# A minibinder for a Butyricimonas sigma-70 factor

Our target is an RNA polymerase sigma-70 factor from Butyricimonas, one of the proteins that direct bacterial RNA polymerase to promoters.

Here is its sequence, which may cover just one domain: MIFVTRFILSDENFIAKLHFGEESIFKKIFKQFYLPIRSFASRFVKDNDIAEDIVQDVFLQMWEKRLMFATLSEIKSYLYTCVRNACLDHLKHERIKQKHEIYVQTFVSPEEEQEYILEEEVDALIHNAIGHLSRQAQKIVIMTMNGDSNIEIAQKLNITVNTVKSTKLKAYQVLRKRLRNVQWLLALLLT

The site is helical. It includes an acidic stretch from E112 to D123, and nonpolar residues such as V122, I126, M145, L175, L186 and L190.

We start from this 63-residue minibinder: PSLRQQFKEQVRIFLEAYDAGDVDKAAEANRKAKEIQAQMGTDFGIPILPLMTLLVKLKRAEQ

Structure prediction before any mutation:
Amino acid sequence: MIFVTRFILSDENFIAKLHFGEESIFKKIFKQFYLPIRSFASRFVKDNDIAEDIVQDVFLQMWEKRLMFATLSEIKSYLYTCVRNACLDHLKHERIKQKHEIYVQTFVSPEEEQEYILEEEVDALIHNAIGHLSRQAQKIVIMTMNGDSNIEIAQKLNITVNTVKSTKLKAYQVLRKRLRNVQWLLALLLT
Amino acid sequence: PSLRQQFKEQVRIFLEAYDAGDVDKAAEANRKAKEIQAQMGTDFGIPILPLMTLLVKLKRAEQ
């Protein structure tokens, strides 16, 4: 079950509630960071069950160490660092298990790590924007991004091609507004 | 230049073309970025490609 973000977190109120161990704060942190953190783990670990276990463990570790954090930025950094380390540990174990395979270096410089984090923020932004669409519009947009034609989408969803086209136009109006400033995020990748 | 730098160069070309309203040039940069990413053997750039594809589609529908 996917959590829905209910509130914008405030640094003053958020940190105090976090330190006091309020369960509602854990849920808010989880709702805000789960999708980008899970997507980030998938860049290293392709087994969905293993990636999910890693992410859940990292959130529990963050909660156990909550007194160490003074800002939301520190929590975000901790989550990404721990997931990266846990995923790389998993890859190391797989390499030991698969003798003769060339060891793939996934360790990166701080600049490359920032690039991965920016990519996950882009992915989360897209998914958030799509999440504001009706369920049908979400399906049509996702299928379009995966390369399906209007005819293929109409066949798969058992609707007319004209319905696909009209739904896409309405969806694109919403997405255009929600993705208005995403270009600056891409510019950060270019450092 | 490395494949990573070549990919970033195509993203730069994409952004310039997109901001200028030159959708065909933006789409070409996206195609080249996909070709470069396919050669890398890493996951770098994979989430960027769908975004650039979506942005092209949004801009074309606007025009």

All structures and binding effects here are computed, and would take experiments to confirm. The binder meets the target through helix 1, helix 3 and the loop leading into helix 3. Each variant is made from, and compared with, the best design so far, which I call the template.

## Helix 2 and the loop

Our first variant combines N30L and D43P, and predicted affinity improves. Binder position 30, in helix 2, has no steady target contact before or after. In the loop, D43 grazes the target's R43 and E119, while the proline grazes only E119. Removing a negative charge near that glutamate might help, but we cannot separate the mutations. Both enter the template.

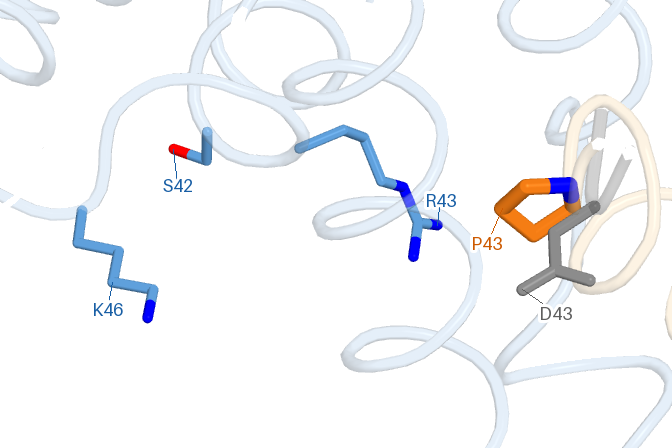
D43P beside target S42, R43 and K46, with the old side chain in gray, the new one in orange and the target's residues in blue. Throughout, dashed lines are the polar contacts of just the one model drawn; the text follows the consensus of the predictions, so the two can differ.

The binder bearing I36T is expected to stick about as well as the template. Neither side chain at this helix 2 position makes lasting contact with the target. Elsewhere, binder K8 and I48 lose their packing against target L190 and L189, respectively, at no apparent cost. We keep I36.

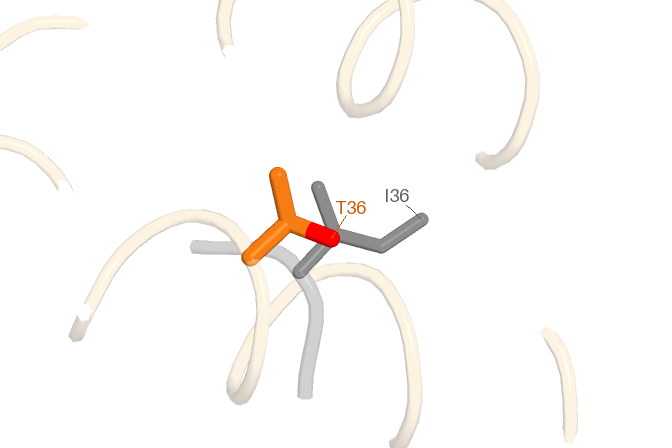
I36T, with no target residue near enough to draw.

## Helix 1

With K8I and L15N in place, the modelled binder plausibly binds far worse. In the template, K8 forms a salt bridge with target E115 and leans on L189 and L190, while the binder's L15 rests against target Q183, L186 and A187. The variant cannot be placed reliably on the target. Losing the charge pair, the nonpolar packing or both could be responsible.

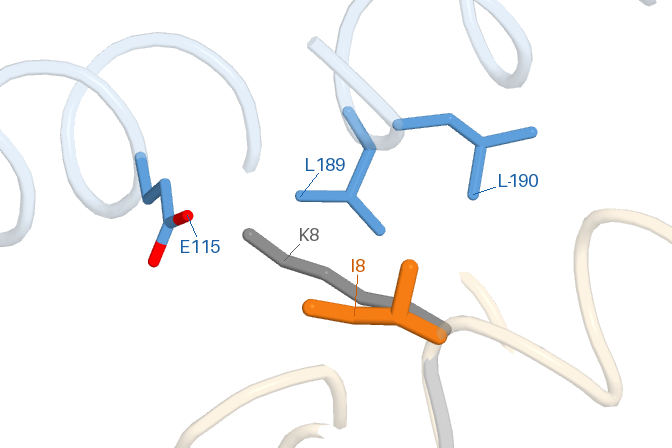
K8I laid onto the template's pose, near target E115, L189 and L190.

L15R alone is predicted to reduce affinity sharply. Leucine's fit against target Q183, L186 and A187 gives way to no dependable binding arrangement. I infer that this largely nonpolar patch accommodates a long, charged side chain poorly. The template stands.

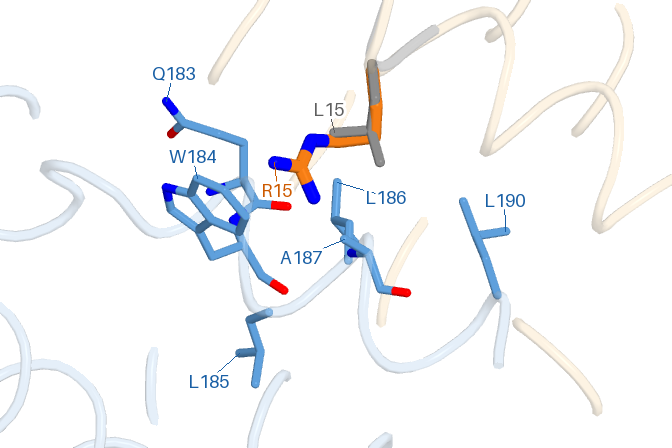
L15R overlaid on the template's pose, with target residues including Q183, L186, A187 and L190.

## Helix 3

After P50I and L51E, computed affinity falls steeply. Binder P50 only brushes target I126 and M145, but L51 nestles among target V122, I126, V182 and L186. No convincing complex emerges for the variant. Burying a carboxylate in that greasy cluster is the likelier problem, although P50I may contribute.

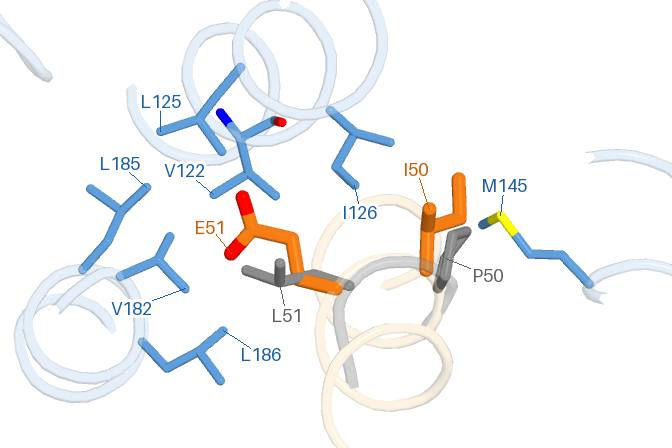
L51E and P50I laid onto the template's pose, with target residues including V122, I126, M145, V182 and L186.

The binder carrying K57L and L58K is predicted to hold on far less well than the template. Beforehand, K57 touches target T144, and L58 lies against target Y172 and L175, with a backbone hydrogen bond to R176. Afterwards, the binder's placement is uncertain. Lysine may be a poor partner for those aromatic and aliphatic surfaces, but this pair alone cannot assign the blame.

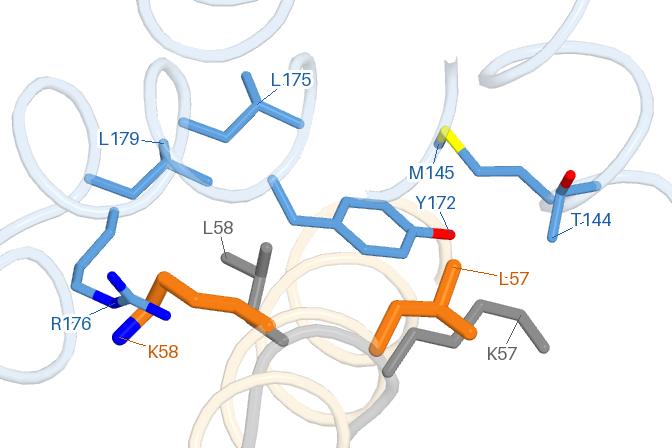
L58K and K57L among target T144, M145, Y172, L175, R176 and L179.

With P47R, the modelled binder plausibly binds better. Proline simply sits against target E119. Arginine keeps that contact, adds a backbone hydrogen bond to E119, and reaches target D123 for packing and a salt bridge. Binder I46 also gains a backbone hydrogen bond to E119.

Two things may be at work: a positive charge suits this acidic stretch, and replacing proline frees a backbone NH at the start of the helix. R47 joins the template.

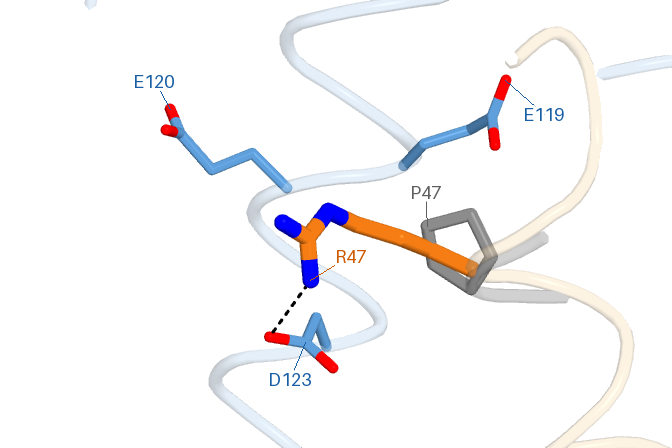
P47R beside target E119, E120 and D123.

## Across helix 1, the loop and helix 3

F7R with I48N is predicted to weaken affinity greatly. In the template, F7 contacts target L189, and I48 fits against target E119, V122 and L186. The variant finds no trustworthy pose. Both mutations put polar groups where nonpolar surfaces meet, so either could explain the loss.

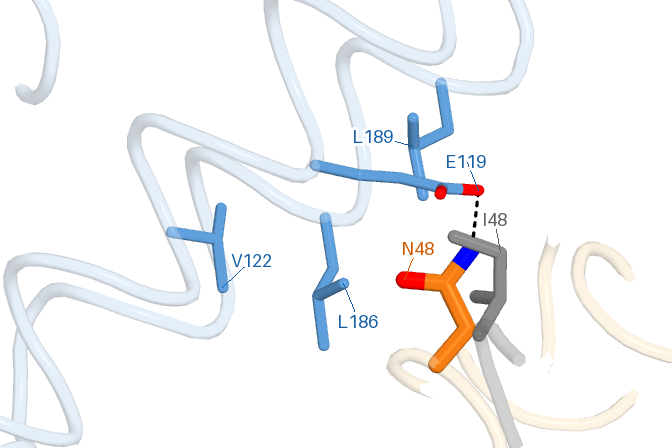
I48N with target E119, V122, L186 and L189.

Expected affinity after F7H and F44R is much reduced. Both binder phenylalanines lie against target L189, and F44 also meets E115. The variant's contacts cannot be assigned with confidence. Arginine near a glutamate sounds attractive, yet any such benefit seems outweighed, perhaps by lost packing around that leucine.

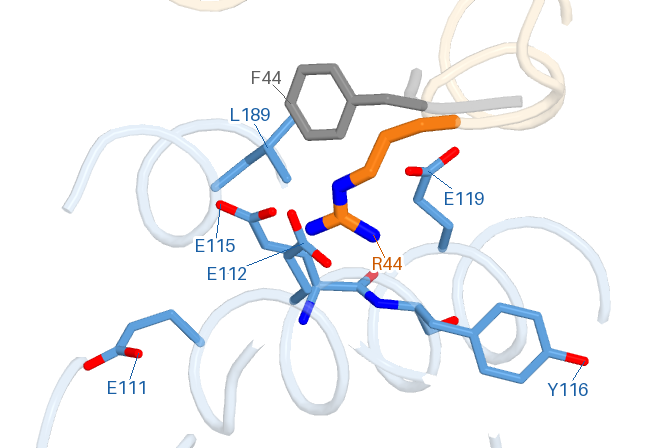
F44R superimposed on the template's pose, with target residues including E115, Y116, E119 and L189.

The binder bearing L51I and M52L sticks far worse in the prediction. I51 retains target V122 and I126 but loses V182 and L186, while binder position 52 skims L186 either way. Further off, the binder loses R4's salt bridge to target E112, F14's packing on L186 and I46's hydrogen bond to E119. New contacts from binder K8, P50 and K57 evidently do not compensate.

These are conservative mutations, so shape seems to matter. Isoleucine branches closer to the backbone and may fail to span the cluster, though M52L could share the blame.

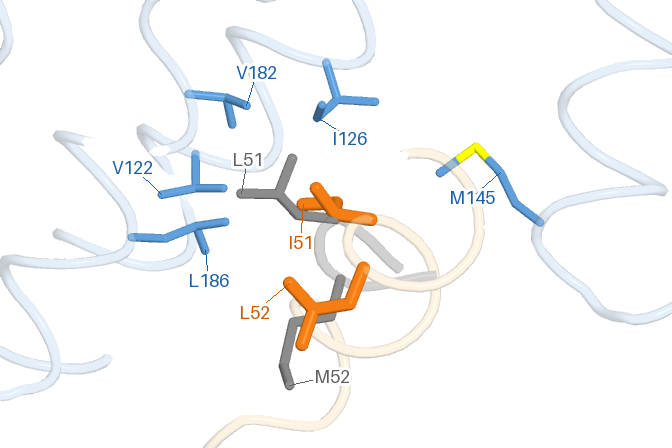
L51I and M52L near target V122, I126, M145, V182 and L186.

With L15P in place, the computed result is plausibly much weaker binding. Where leucine covers target Q183, L186 and A187, the proline variant has no clear docking position. Proline offers less reach and probably distorts helix 1 too.

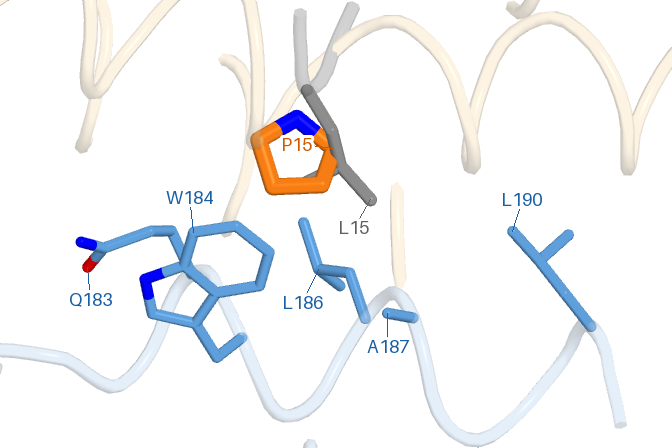
P15 from the L15P mutation, with the original leucine and target Q183, W184, L186, A187 and L190.

P43G is predicted to roughly preserve affinity. Both loop residues make only glancing contact with target E119, and binder K8 picks up packing on target L189. Since flexible glycine does about as well, proline's rigidity appears unimportant here. The template remains unchanged.

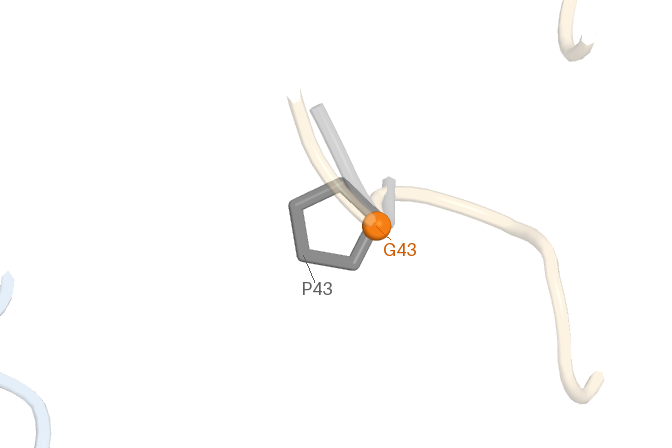
P43G, with no target residue close enough to show.

We return to L15R, now on the template containing R47, and predicted affinity again drops heavily. Leucine's contacts with target Q183, L186 and A187 are replaced by no credible pose. The added polar contacts on helix 3 apparently cannot make up for it.

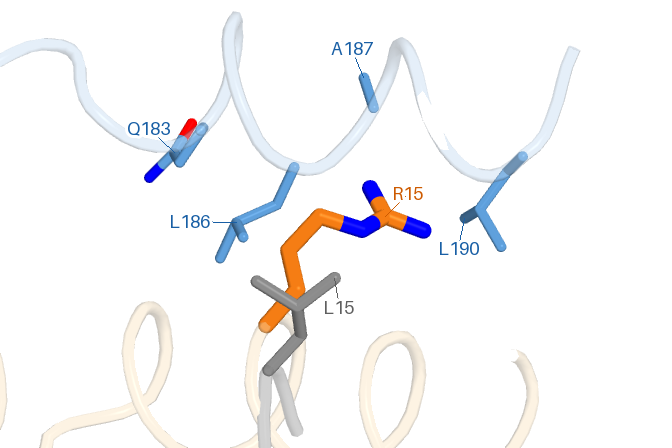
L15R beside target Q183, L186, A187 and L190.

The binder with L15S and L51Y is expected to grip far more weakly than the template. The two leucines share target L186, with L15 also covering Q183 and A187, and L51 covering V122, I126 and V182. The variant has no well-defined placement. Serine may be too small and polar, and tyrosine too bulky, but their effects are entangled.

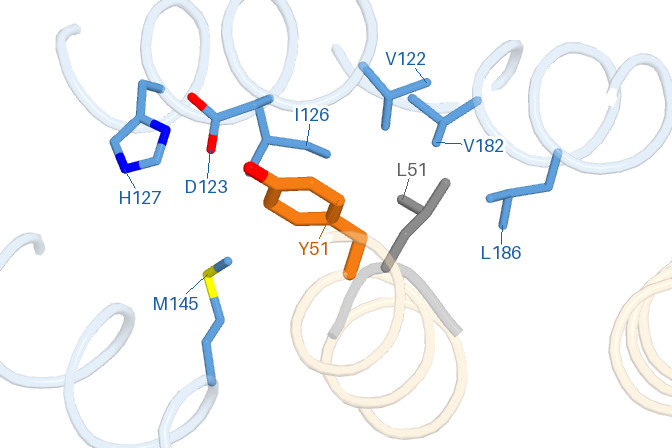
L51Y among target residues including V122, I126, M145, V182 and L186.

## The ends of the interface

With K57L alone, the modelled binder plausibly binds more tightly. Leucine keeps lysine's contact with target T144 and adds M145, whose nonpolar side chain probably suits it. We carry L57 forward. This also points to L58K as the trouble in the earlier pair, although the template has since gained R47.

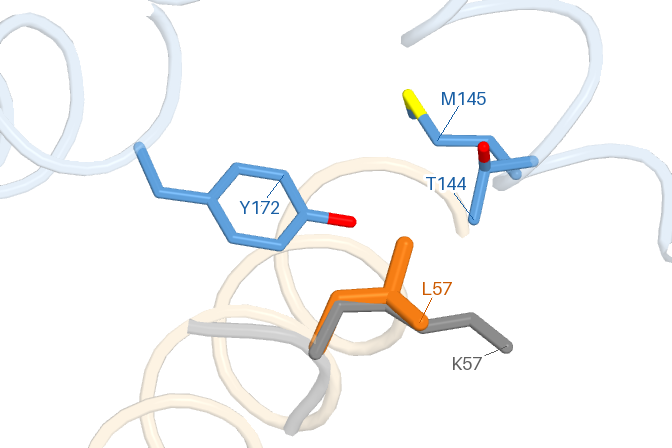
K57L with target T144, M145 and Y172.

R4Y, compared with that template, is predicted to reduce affinity. Arginine lies along target E112 and forms salt bridges with both E112 and E115, whereas tyrosine offers a hydrogen bond to E115. Meanwhile, target L189 trades contact with binder F44 for I48. Lost charge pairing is the likely cost, and R4 stays.

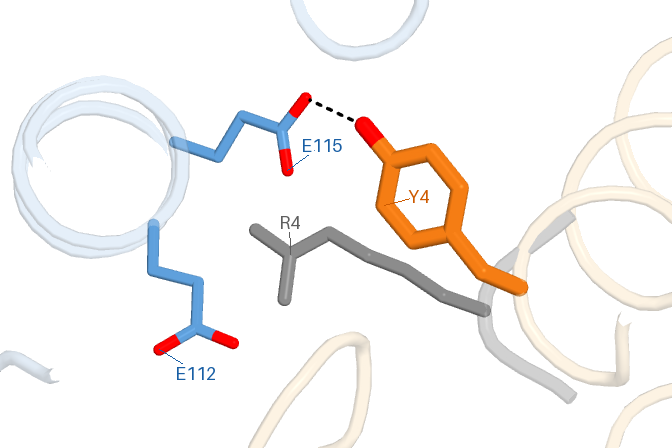
R4Y near target E112 and E115.

## The whole interface

The best design carries N30L, D43P, P47R and K57L. It is predicted to bind far better than the starting design, with a confidently modelled interface.

Here is its sequence: PSLRQQFKEQVRIFLEAYDAGDVDKAAEALRKAKEIQAQMGTPFGIRILPLMTLLVLLKRAEQ

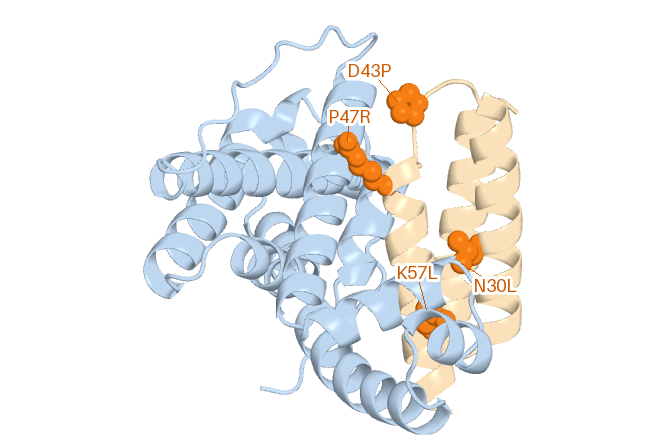
The final complex, with the target in pale blue, the binder in pale orange and side chains that differ from the start as orange spheres.

So what does this target want? The predictions favor a closely fitted nonpolar face on the binder. The clearest case is leucine at 15, against target Q183, L186 and A187. Paired mutations also support leucine at 51 and 58, isoleucine at 48, and phenylalanine at 7 and 44. Leucine at 57 extends that face across target M145.

Along the acidic stretch, they favor arginine at binder position 4, for target E112 and E115, and at 47, whose salt bridge shifts from target D123 to E120 in the final model. They also favor a backbone at the start of helix 3 that can hydrogen-bond to target E119.

Binder positions 36 and 43 look more forgiving. The predictions argue against arginine or proline at 15, against giving up the charge at 4 and, less directly, against polar residues across the nonpolar face or even modest reshaping around 51 and 52.